# Fitting an antibody Fv to HxlR

The binder covers a patch of helices, strands and connecting loops on the HTH-type transcriptional activator HxlR, from Bacillota. This surface mixes charged and polar side chains with a few nonpolar ones.

Target sequence: MGQRKESDNIRCPLEYGLKIFGSRWNARIICVLSAKEVLRYSELRKQIGNITDAVLAASLKSLIESEIVVRKSYDEVPPRVEYSLSEKGASVVPIIQSICKWSGIFYKL

Starting design: VH: DVQLQESGPSLVKPSQTLSLTCSVTGDVLRVNSLSWIRKFPGNRLEYMGFVDERGNTYYNPSLKSRISITRDTSKNQYYLDLNSVTTEDTATYYCANGRQIYWGQGTLVTVSA VL: DIVLTQSPATLSVTPGNSVSLSCRASQSIGLYLHWYQQKSHESPRLLIKYAEIRASGIPSRFSGSGSGTDFTLSINSVETEDFGMYFCQQHDYSSSTFGGGTKLEIK

The two are predicted to dock like this:
């Protein structure tokens, strides 16, 4: 009995994009950082609003691992930690803007 | 607060290499990628290239055979090398962070015999 | 290569009036269009990013619009400090070019 050759699973590039900005929390974080450019954790939470620390922390961790968000810590007392978009992260902003423009045609606030 | 400052020669002879340094001071961690832009006489701007936060580079195709952008993260310095210059490379050279929010003051480089 | 054509080349305006500056791309660039101001003896200053988002610290009299190939920078009630050069830039992760500029001068 010959060994069955399995085809490699081909990942659609769309799935990569949806992993990054398909979450409303990820998309909101990207938008807020695009608008405000550099924020501390508490400022970011306030700008997003209605988000728990657990969800925000998990979303930031994911975005940092994907190299969308950059976390910087200054050696101060107390430490100053800032979040901003990377060059890769900034390149996502027009995609999110396009989603907002399309959605605005069909869903009025 | 972030400051970027260009340094290097103000006069370079044709066929030589133009080498410039961009030094970052202040909140240096806010600059994780760096662009070089030049302004020709007559107010025309040209984007030369960048180095991103991972060390990847993009170069303007018109310069690709002559340009090198590098960095030394331990010194918070970024470097531009432009080989085989001609008088057409006379311009004011700027460094700016990757999204061009922070700009240096610019340095005029004249290429002449 | 993507070419950005700015018009008019020079725009004379009396302070207090409003103006619009045009930037046209040779092919669609989506929303990857940015606007800069450069006054005499100064470095460029980012005004608008991604066609319509005001950069931090930019007065609300500046606004941007457009997508694809046609973009506009609007200045509502021009102030004397607004005179100078204005540049558009197509910039994404794969390419970047500047327009030729528009000079905004006092009438």
């Amino acid at each position: 009995m010959g060994q069955r050759k399995e085809s490699d699973n081909i990942r659609c590039p769309l799935e990569y994009g949806l992993k990054i900005f398909g979450s409303r929390w990820n998309a909101r974080i990207i938008c807020v950082l695009s608008a405000k450019e550099v924020l501390r954790y508490s400022e970011l939470r306030k700008q997003i609003g209605n988000i728990t620390d657990a969800v925000l922390a998990a979303s930031l961790k994911s975005l940092i691992e994907s190299e969308i968000v950059v976390r910087k810590s200054y050696d101060e007392v107390p430490p100053r930690v800032e979040y901003s978009l990377s060059e890769k992260g900034a390149s996502v902003v027009p995609i999110i803007q396009s989603i907002c423009k399309w959605s605005g045609i069909f869903y009025k606030l | 607060d972030v400051q970027l400052q260009e340094s290097g020669p103000s006069l370079v002879k044709p066929s030589q290499t133009l080498s410039l340094t961009c030094s970052v001071t202040g909140d240096v961690l806010r600059v994780n990628s760096l662009s070089w832009i030049r302004k020709f006489p007559g107010n025309r701007l040209e984007y030369m290239g960048f180095v991103d936060e991972r060390g990847n580079t993009y170069y303007n195709p018109s310069l690709k055979s002559r340009i090198s952008i590098t960095r030394d993260t331990s010194k918070n310095q970024y470097y531009l090398d432009l080989n085989s210059v001609t008088t057409e490379d006379t311009a004011t050279y700027y460094c700016a962070n990757g999204r061009q929010i922070y700009w240096g003051q610019g340095t005029l480089v004249t290429v002449s015999a | 290569d993507i070419v950005l054509t700015q018009s008019p080349a020079t725009l004379s305006v009396t302070p207090g009036n409003s103006v619009s500056l045009s930037c046209r791309a040779s092919q669609s660039i989506g929303l990857y269009l940015h606007w800069y101001q450069q006054k005499s003896h100064e470095s460029p200053r980012l005004l608008i990013k991604y066609a319509e988002i005001r950069a931090s610290g930019i007065p609300s009299r500046f606004s941007g619009s457009g997508s694809g190939t046609d973009f506009t920078l609007s200045i509502n009630s021009v102030e004397t400090e607004d005179f100078g050069m204005y540049f558009c830039q197509q910039h994404d992760y794969s390419s970047s070019t500047f327009g030729g500029g528009t000079k905004l001068e006092i009438k």

All structures and binding outcomes here are inferred by computation, not observed in experiments. Binder residues carry the label VH or VL and are numbered sequentially along each chain; unlabelled residues belong to HxlR. Each mutant is built on, and compared with, the best design so far, called the template.

## Mutant 1

Problem: Do VH asparagine 56 to lysine, VH arginine 99 to histidine and VL histidine 91 to lysine cost any binding?

Solution: No, predicted binding improves, and this becomes the template. VH Arg99 packs against Ala90 and hydrogen-bonds to Glu87 through its backbone. Histidine keeps that bond, gives up Ala90, and adds packing on Glu87 and hydrogen bonds to Glu87 and the Leu85 backbone. VL Lys91 only grazes Glu87, VH Lys56 makes no lasting contact, and VH Arg54 loses its Glu67 salt bridge. Histidine's bonds plausibly help, but no mutation is tested alone.

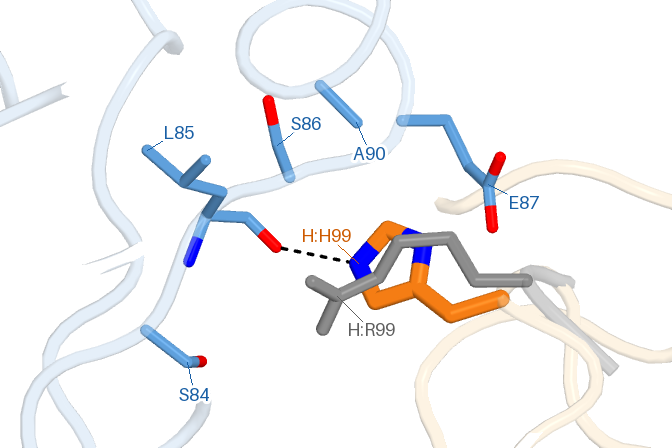
VH arginine 99 to histidine near Leu85, Glu87 and Ala90, with the old side chain gray, the new one orange and target residues blue. Each close-up shows one of several predicted models, with close polar atoms joined by dashes; the text counts only contacts that most of the models share.

## Mutant 2

Problem: Does VL isoleucine 53 to phenylalanine leave binding unchanged?

Solution: No, predicted binding falls sharply. VL Ile53 rests against Gln97, whereas the mutant cannot be placed reliably on the target. The rigid ring may be too bulky here, though there are no dependable contacts to confirm it.

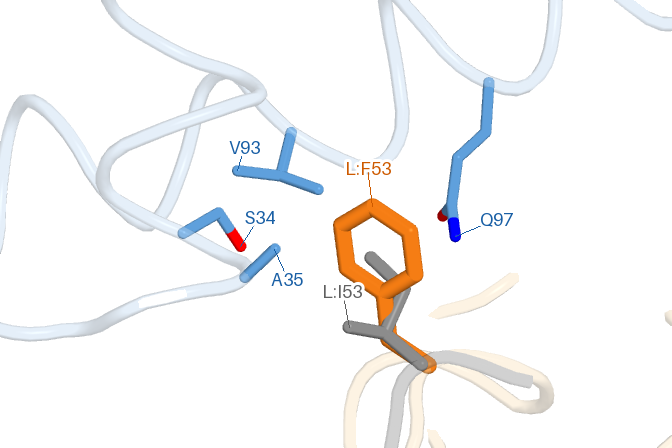
VL isoleucine 53 to phenylalanine near Ser34, Val93 and Gln97.

## Mutant 3

Problem: Would VH leucine 29 to phenylalanine with VL glutamate 52 to aspartate make a stronger or weaker candidate?

Solution: Much weaker, the prediction suggests. Both positions keep their partners: Lys72 and Tyr74 for VH Phe29, Gln97 and Lys101 for VL Asp52. However, VH Asp27 loses its Tyr74 packing and Arg80 salt bridge, and VH Arg30 its Glu82 salt bridge. The larger ring or the shorter acid may shift the binder.

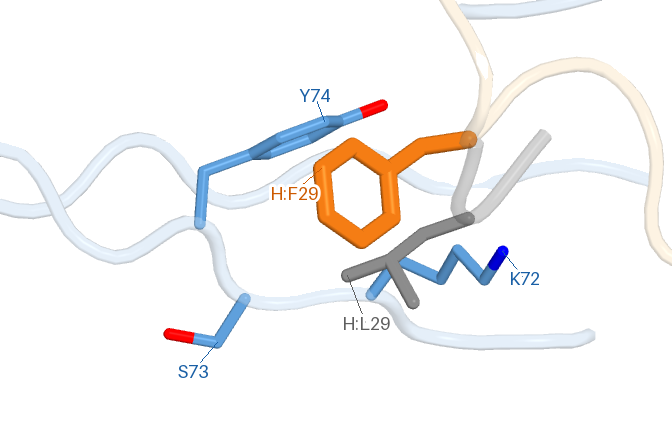
VH leucine 29 to phenylalanine near Lys72 and Tyr74.

## Mutant 4

Problem: What is the expected outcome of VH leucine 29 to valine, VH asparagine 32 to serine and VH serine 33 to alanine?

Solution: Binding is expected to diminish. VH Val29 still packs against Lys72 and Tyr74 and adds a backbone bond to Lys72. But VH Ser32 loses asparagine's hydrogen bond to Lys72, and VH Ala33, lacking a hydroxyl, loses serine's to Glu87. These losses may outweigh the gain.

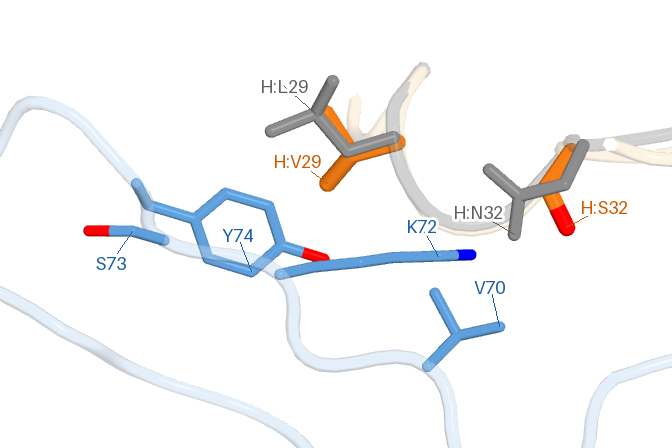
VH leucine 29 to valine and VH asparagine 32 to serine near Lys72 and Tyr74.

## Mutant 5

Problem: Do VL isoleucine 53 to leucine and VL serine 56 to lysine make a better binder?

Solution: Yes, by prediction, and both enter the template. VL Leu53 packs on Gln97 as isoleucine does. VL Lys56 keeps serine's packing on Glu37 but not its backbone bond, while VL Lys49 trades its Glu37 salt bridge for another hydrogen bond to Ser34. Leucine's shape or the added positive charge near Glu37 could be responsible.

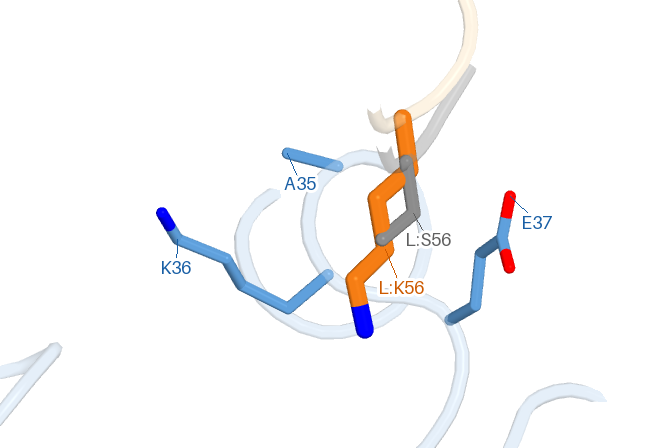
VL serine 56 to lysine near Ala35, Lys36 and Glu37.

## Mutant 6

Problem: After VH glycine 98 to serine, does binding go down?

Solution: Yes, computed binding goes down. Glycine merely brushes Glu87, and serine hydrogen-bonds to it. Yet VH Ser33 stops packing on Glu87 and VH Asn32 loses its Lys72 bond, suggesting that a side chain here disturbs its neighbours.

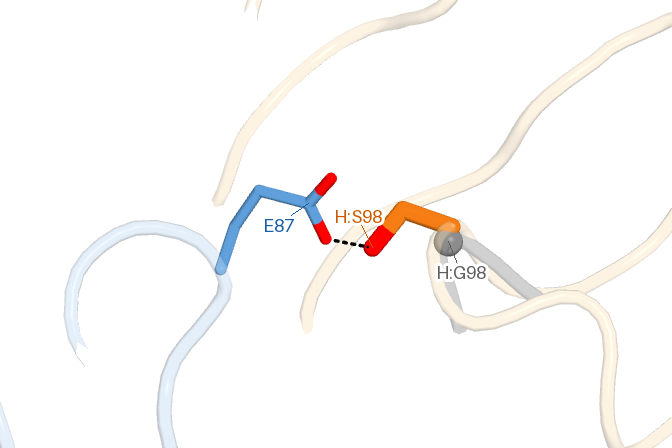
VH glycine 98 to serine near Glu87.

## Mutant 7

Problem: Does VL lysine 49 to asparagine cost any binding?

Solution: Yes, a large loss is predicted. This framework lysine hydrogen-bonds to both the side chain and backbone of Ser34. Asparagine, probably too short to reach, has no stable target contact. A new salt bridge from VL Lys91 to Glu87 does not compensate.

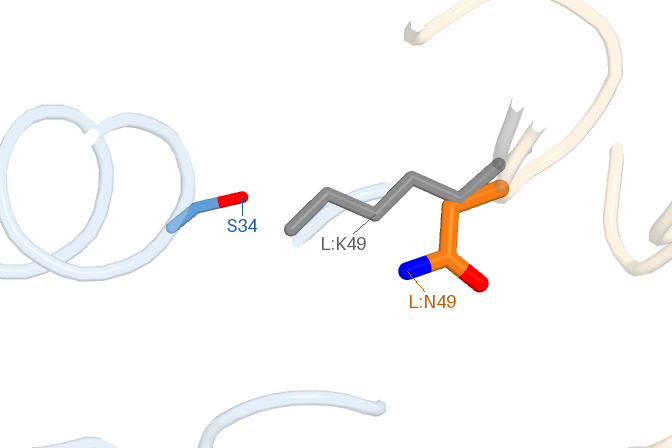
VL lysine 49 to asparagine near Ser34.

## Mutant 8

Problem: Do VH glutamate 53 to arginine and VL leucine 31 to tyrosine leave binding unchanged?

Solution: No, modelled binding drops steeply. VH Glu53 packs on Ser86 and Glu87 and bonds to the Glu87 backbone; arginine leaves them for Val70. VL Tyr31 keeps Gln97 but exchanges Lys101 for Pro94 and Ser98. Hydrogen bonds from VH to Lys72 and Tyr74 also disappear. This pair alone cannot show which mutation costs more.

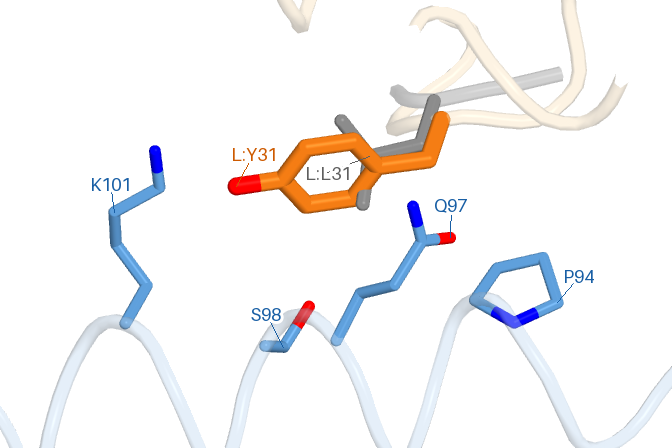
VL leucine 31 to tyrosine near Pro94, Gln97, Ser98 and Lys101.

## Mutant 9

Problem: Would VH arginine 30 to tyrosine give a stronger or weaker candidate?

Solution: Weaker, according to the prediction. Arginine packs on Val38 and forms a salt bridge with Glu82, despite the nearby positive Arg80. Tyrosine keeps Val38 and adds Tyr74, but offers Glu82 only a neutral hydrogen bond. Losing the charge pair probably matters, and neighbouring bonds to Lys72 and Tyr74 go too.

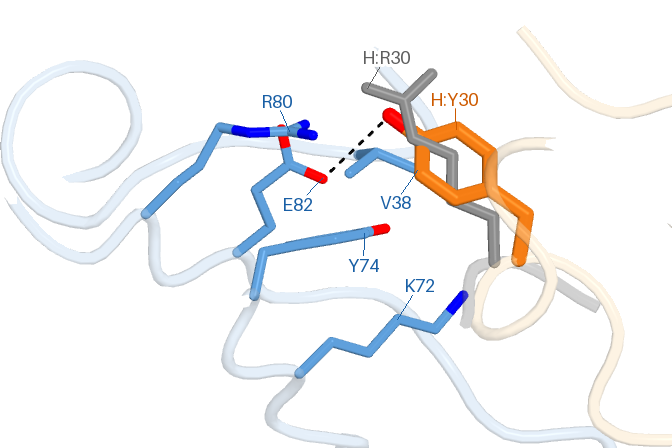
VH arginine 30 to tyrosine near Val38, Tyr74, Arg80 and Glu82.

## Mutant 10

Problem: What is the expected outcome of VH arginine 30 to phenylalanine?

Solution: Greatly diminished binding is expected. Phenylalanine retains only the Val38 packing, while VH Asp27 loses Tyr74 and VH Asn32 its Lys72 bond. The order of arginine, tyrosine, then phenylalanine fits their offers to Glu82: a salt bridge, a hydrogen bond, then nothing.

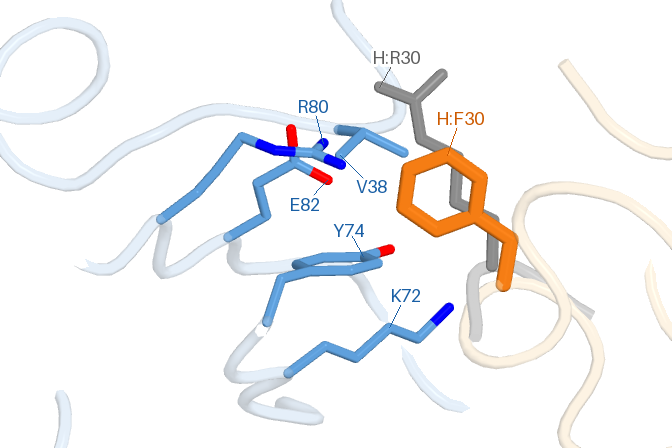
VH arginine 30 to phenylalanine near Val38, Tyr74 and Glu82.

## Mutant 11

Problem: Do VH asparagine 32 to arginine and VL lysine 49 to glycine make a better binder?

Solution: No, a far worse one is predicted, with no trustworthy binding arrangement. The original residues hydrogen-bond to Lys72 and Ser34, respectively. Given mutant 7, removing the lysine could suffice, so arginine's own effect stays unknown.

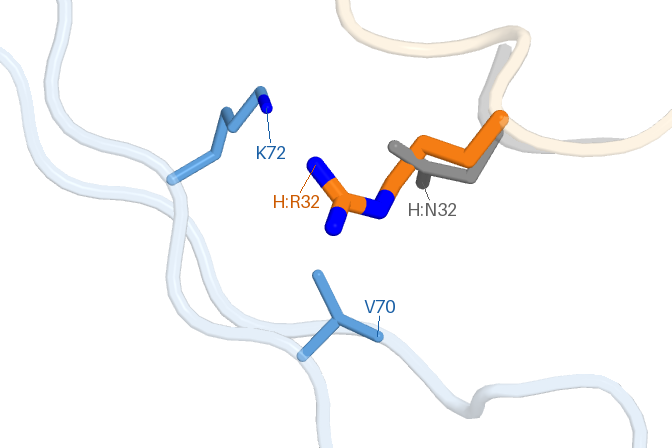
VH asparagine 32 to arginine near Val70 and Lys72.

## Mutant 12

Problem: After VH valine 28 to isoleucine, VH valine 31 to leucine and VH isoleucine 101 to threonine, does binding go down?

Solution: Yes, predicted binding declines. The first two positions have little target contact before or after, though nearby VH Asn32 moves from Lys72 to Val70 and Ser84. The smaller VH Thr101 loses most of isoleucine's packing on Glu37. Either loop rearrangement or reduced packing could explain the decline.

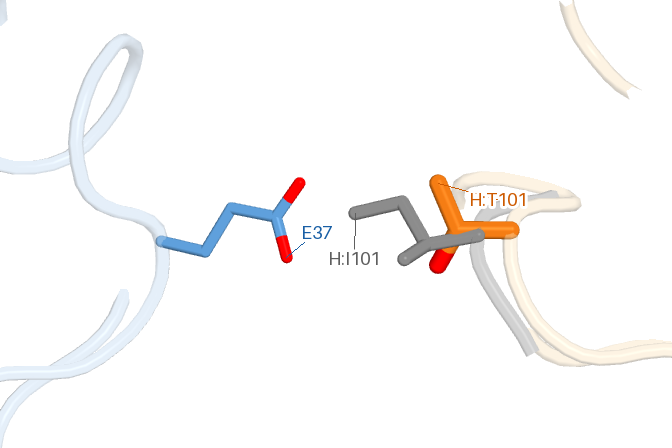
VH isoleucine 101 to threonine near Glu37.

## Mutant 13

Problem: Does VH glutamate 53 to arginine, on its own, cost any binding?

Solution: Yes, computed binding weakens. Arginine removes a negative charge beside Glu87, forms a salt bridge with Glu67 and packs on Val70. However, it abandons glutamate's packing on Ser86 and Glu87 and its bond to the Glu87 backbone. That close fit seems to matter more than matching charges, and may explain part of mutant 8.

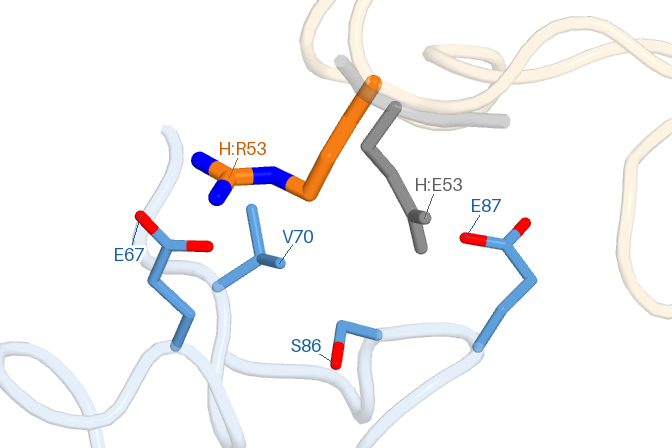
VH glutamate 53 to arginine near Glu67, Val70, Ser86 and Glu87.

## Mutant 14

Problem: Do VH histidine 99 to lysine and VL leucine 31 to tyrosine leave binding unchanged?

Solution: Yes, predicted binding is about the same, and the template stays. VH Lys99 keeps the backbone-mediated bonds with Leu85 and Glu87, but swaps histidine's other Glu87 contacts for packing on Ala90. VL Tyr31 keeps Gln97 and trades Lys101 for Pro94. Both may be tolerated, or their effects may cancel.

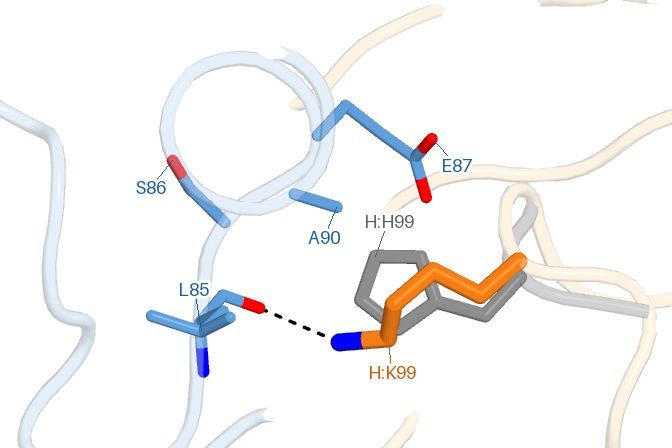
VH histidine 99 to lysine near Leu85, Glu87 and Ala90.

## Mutant 15

Problem: Would VL leucine 31 to glycine give a stronger or weaker candidate?

Solution: Weaker, as modelled. Leucine lies against Gln97 and Lys101, whereas glycine just skims Pro94. VL Glu52 also loses its Gln97 hydrogen bond and Lys101 salt bridge, so a side chain at VL position 31 may help hold those partners in place.

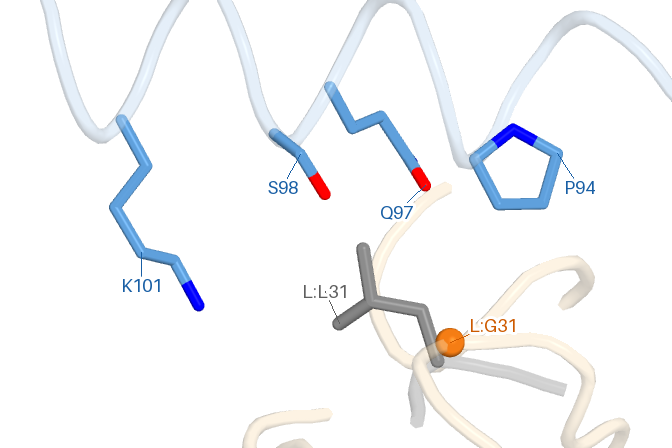
VL leucine 31 to glycine near Pro94, Gln97 and Lys101.

## Mutant 16

Problem: Does VH leucine 34 to tryptophan make a better binder?

Solution: Yes, it is predicted to, and it joins the template. Neither residue contacts the target steadily, so contacts do not explain the gain. The larger ring might support the binding loops from within the antibody.

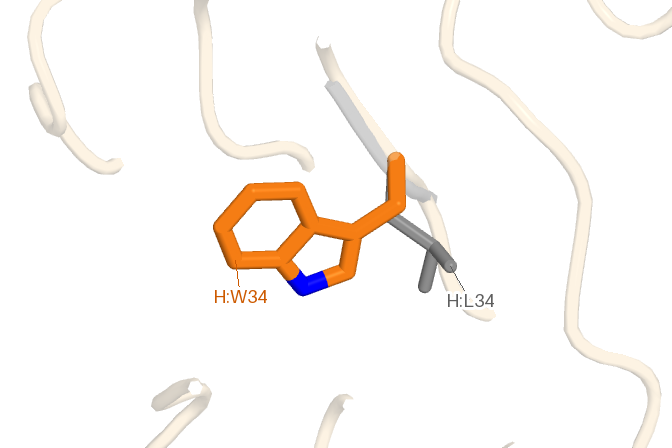
VH leucine 34 to tryptophan, with no target residue close enough to draw.

## What HxlR wants from a binder

The best design is mutant 16, which also carries the mutations of mutants 1 and 5. It is predicted to bind far better than the starting design, with a confidently modelled interface.

Final design: VH: DVQLQESGPSLVKPSQTLSLTCSVTGDVLRVNSWSWIRKFPGNRLEYMGFVDERGKTYYNPSLKSRISITRDTSKNQYYLDLNSVTTEDTATYYCANGHQIYWGQGTLVTVSA VL: DIVLTQSPATLSVTPGNSVSLSCRASQSIGLYLHWYQQKSHESPRLLIKYAELRAKGIPSRFSGSGSGTDFTLSINSVETEDFGMYFCQQKDYSSSTFGGGTKLEIK

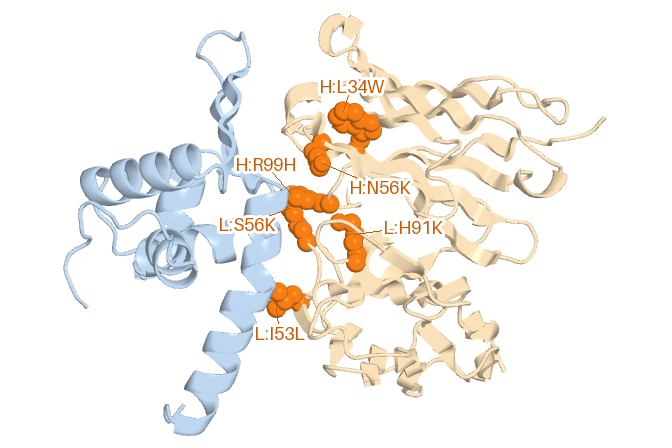
The final complex, with the target pale blue, the binder pale orange and side chains that differ from the start as orange spheres.

Around Glu87, the predictions favor closely fitting hydrogen-bonding residues, VH Ser33, VH Glu53 and VH His99, with VH Gly98 left small and VH Trp34 away from direct contact. Along the strands, they favor VH Arg30 and VH Asp27 as charge partners for Glu82 and Arg80, VH Leu29 against Lys72 and Tyr74, and VH Asn32 bonded to Lys72.

On the remaining helical surface, they favor the long VL Lys49 reaching Ser34, with nonpolar VL Leu31 and VL Leu53 and acidic VL Glu52 around Gln97 and Lys101. VH Ile101 and VL Lys56 cover Glu37. Several of these preferences rest only on combined mutations.

The predictions argue against aromatic replacements for VH Arg30, phenylalanine at VL position 53, shortening VL Lys49 or removing the VL Leu31 side chain. They also disfavor gaining one hydrogen bond or salt bridge at the expense of the existing fit around Glu87.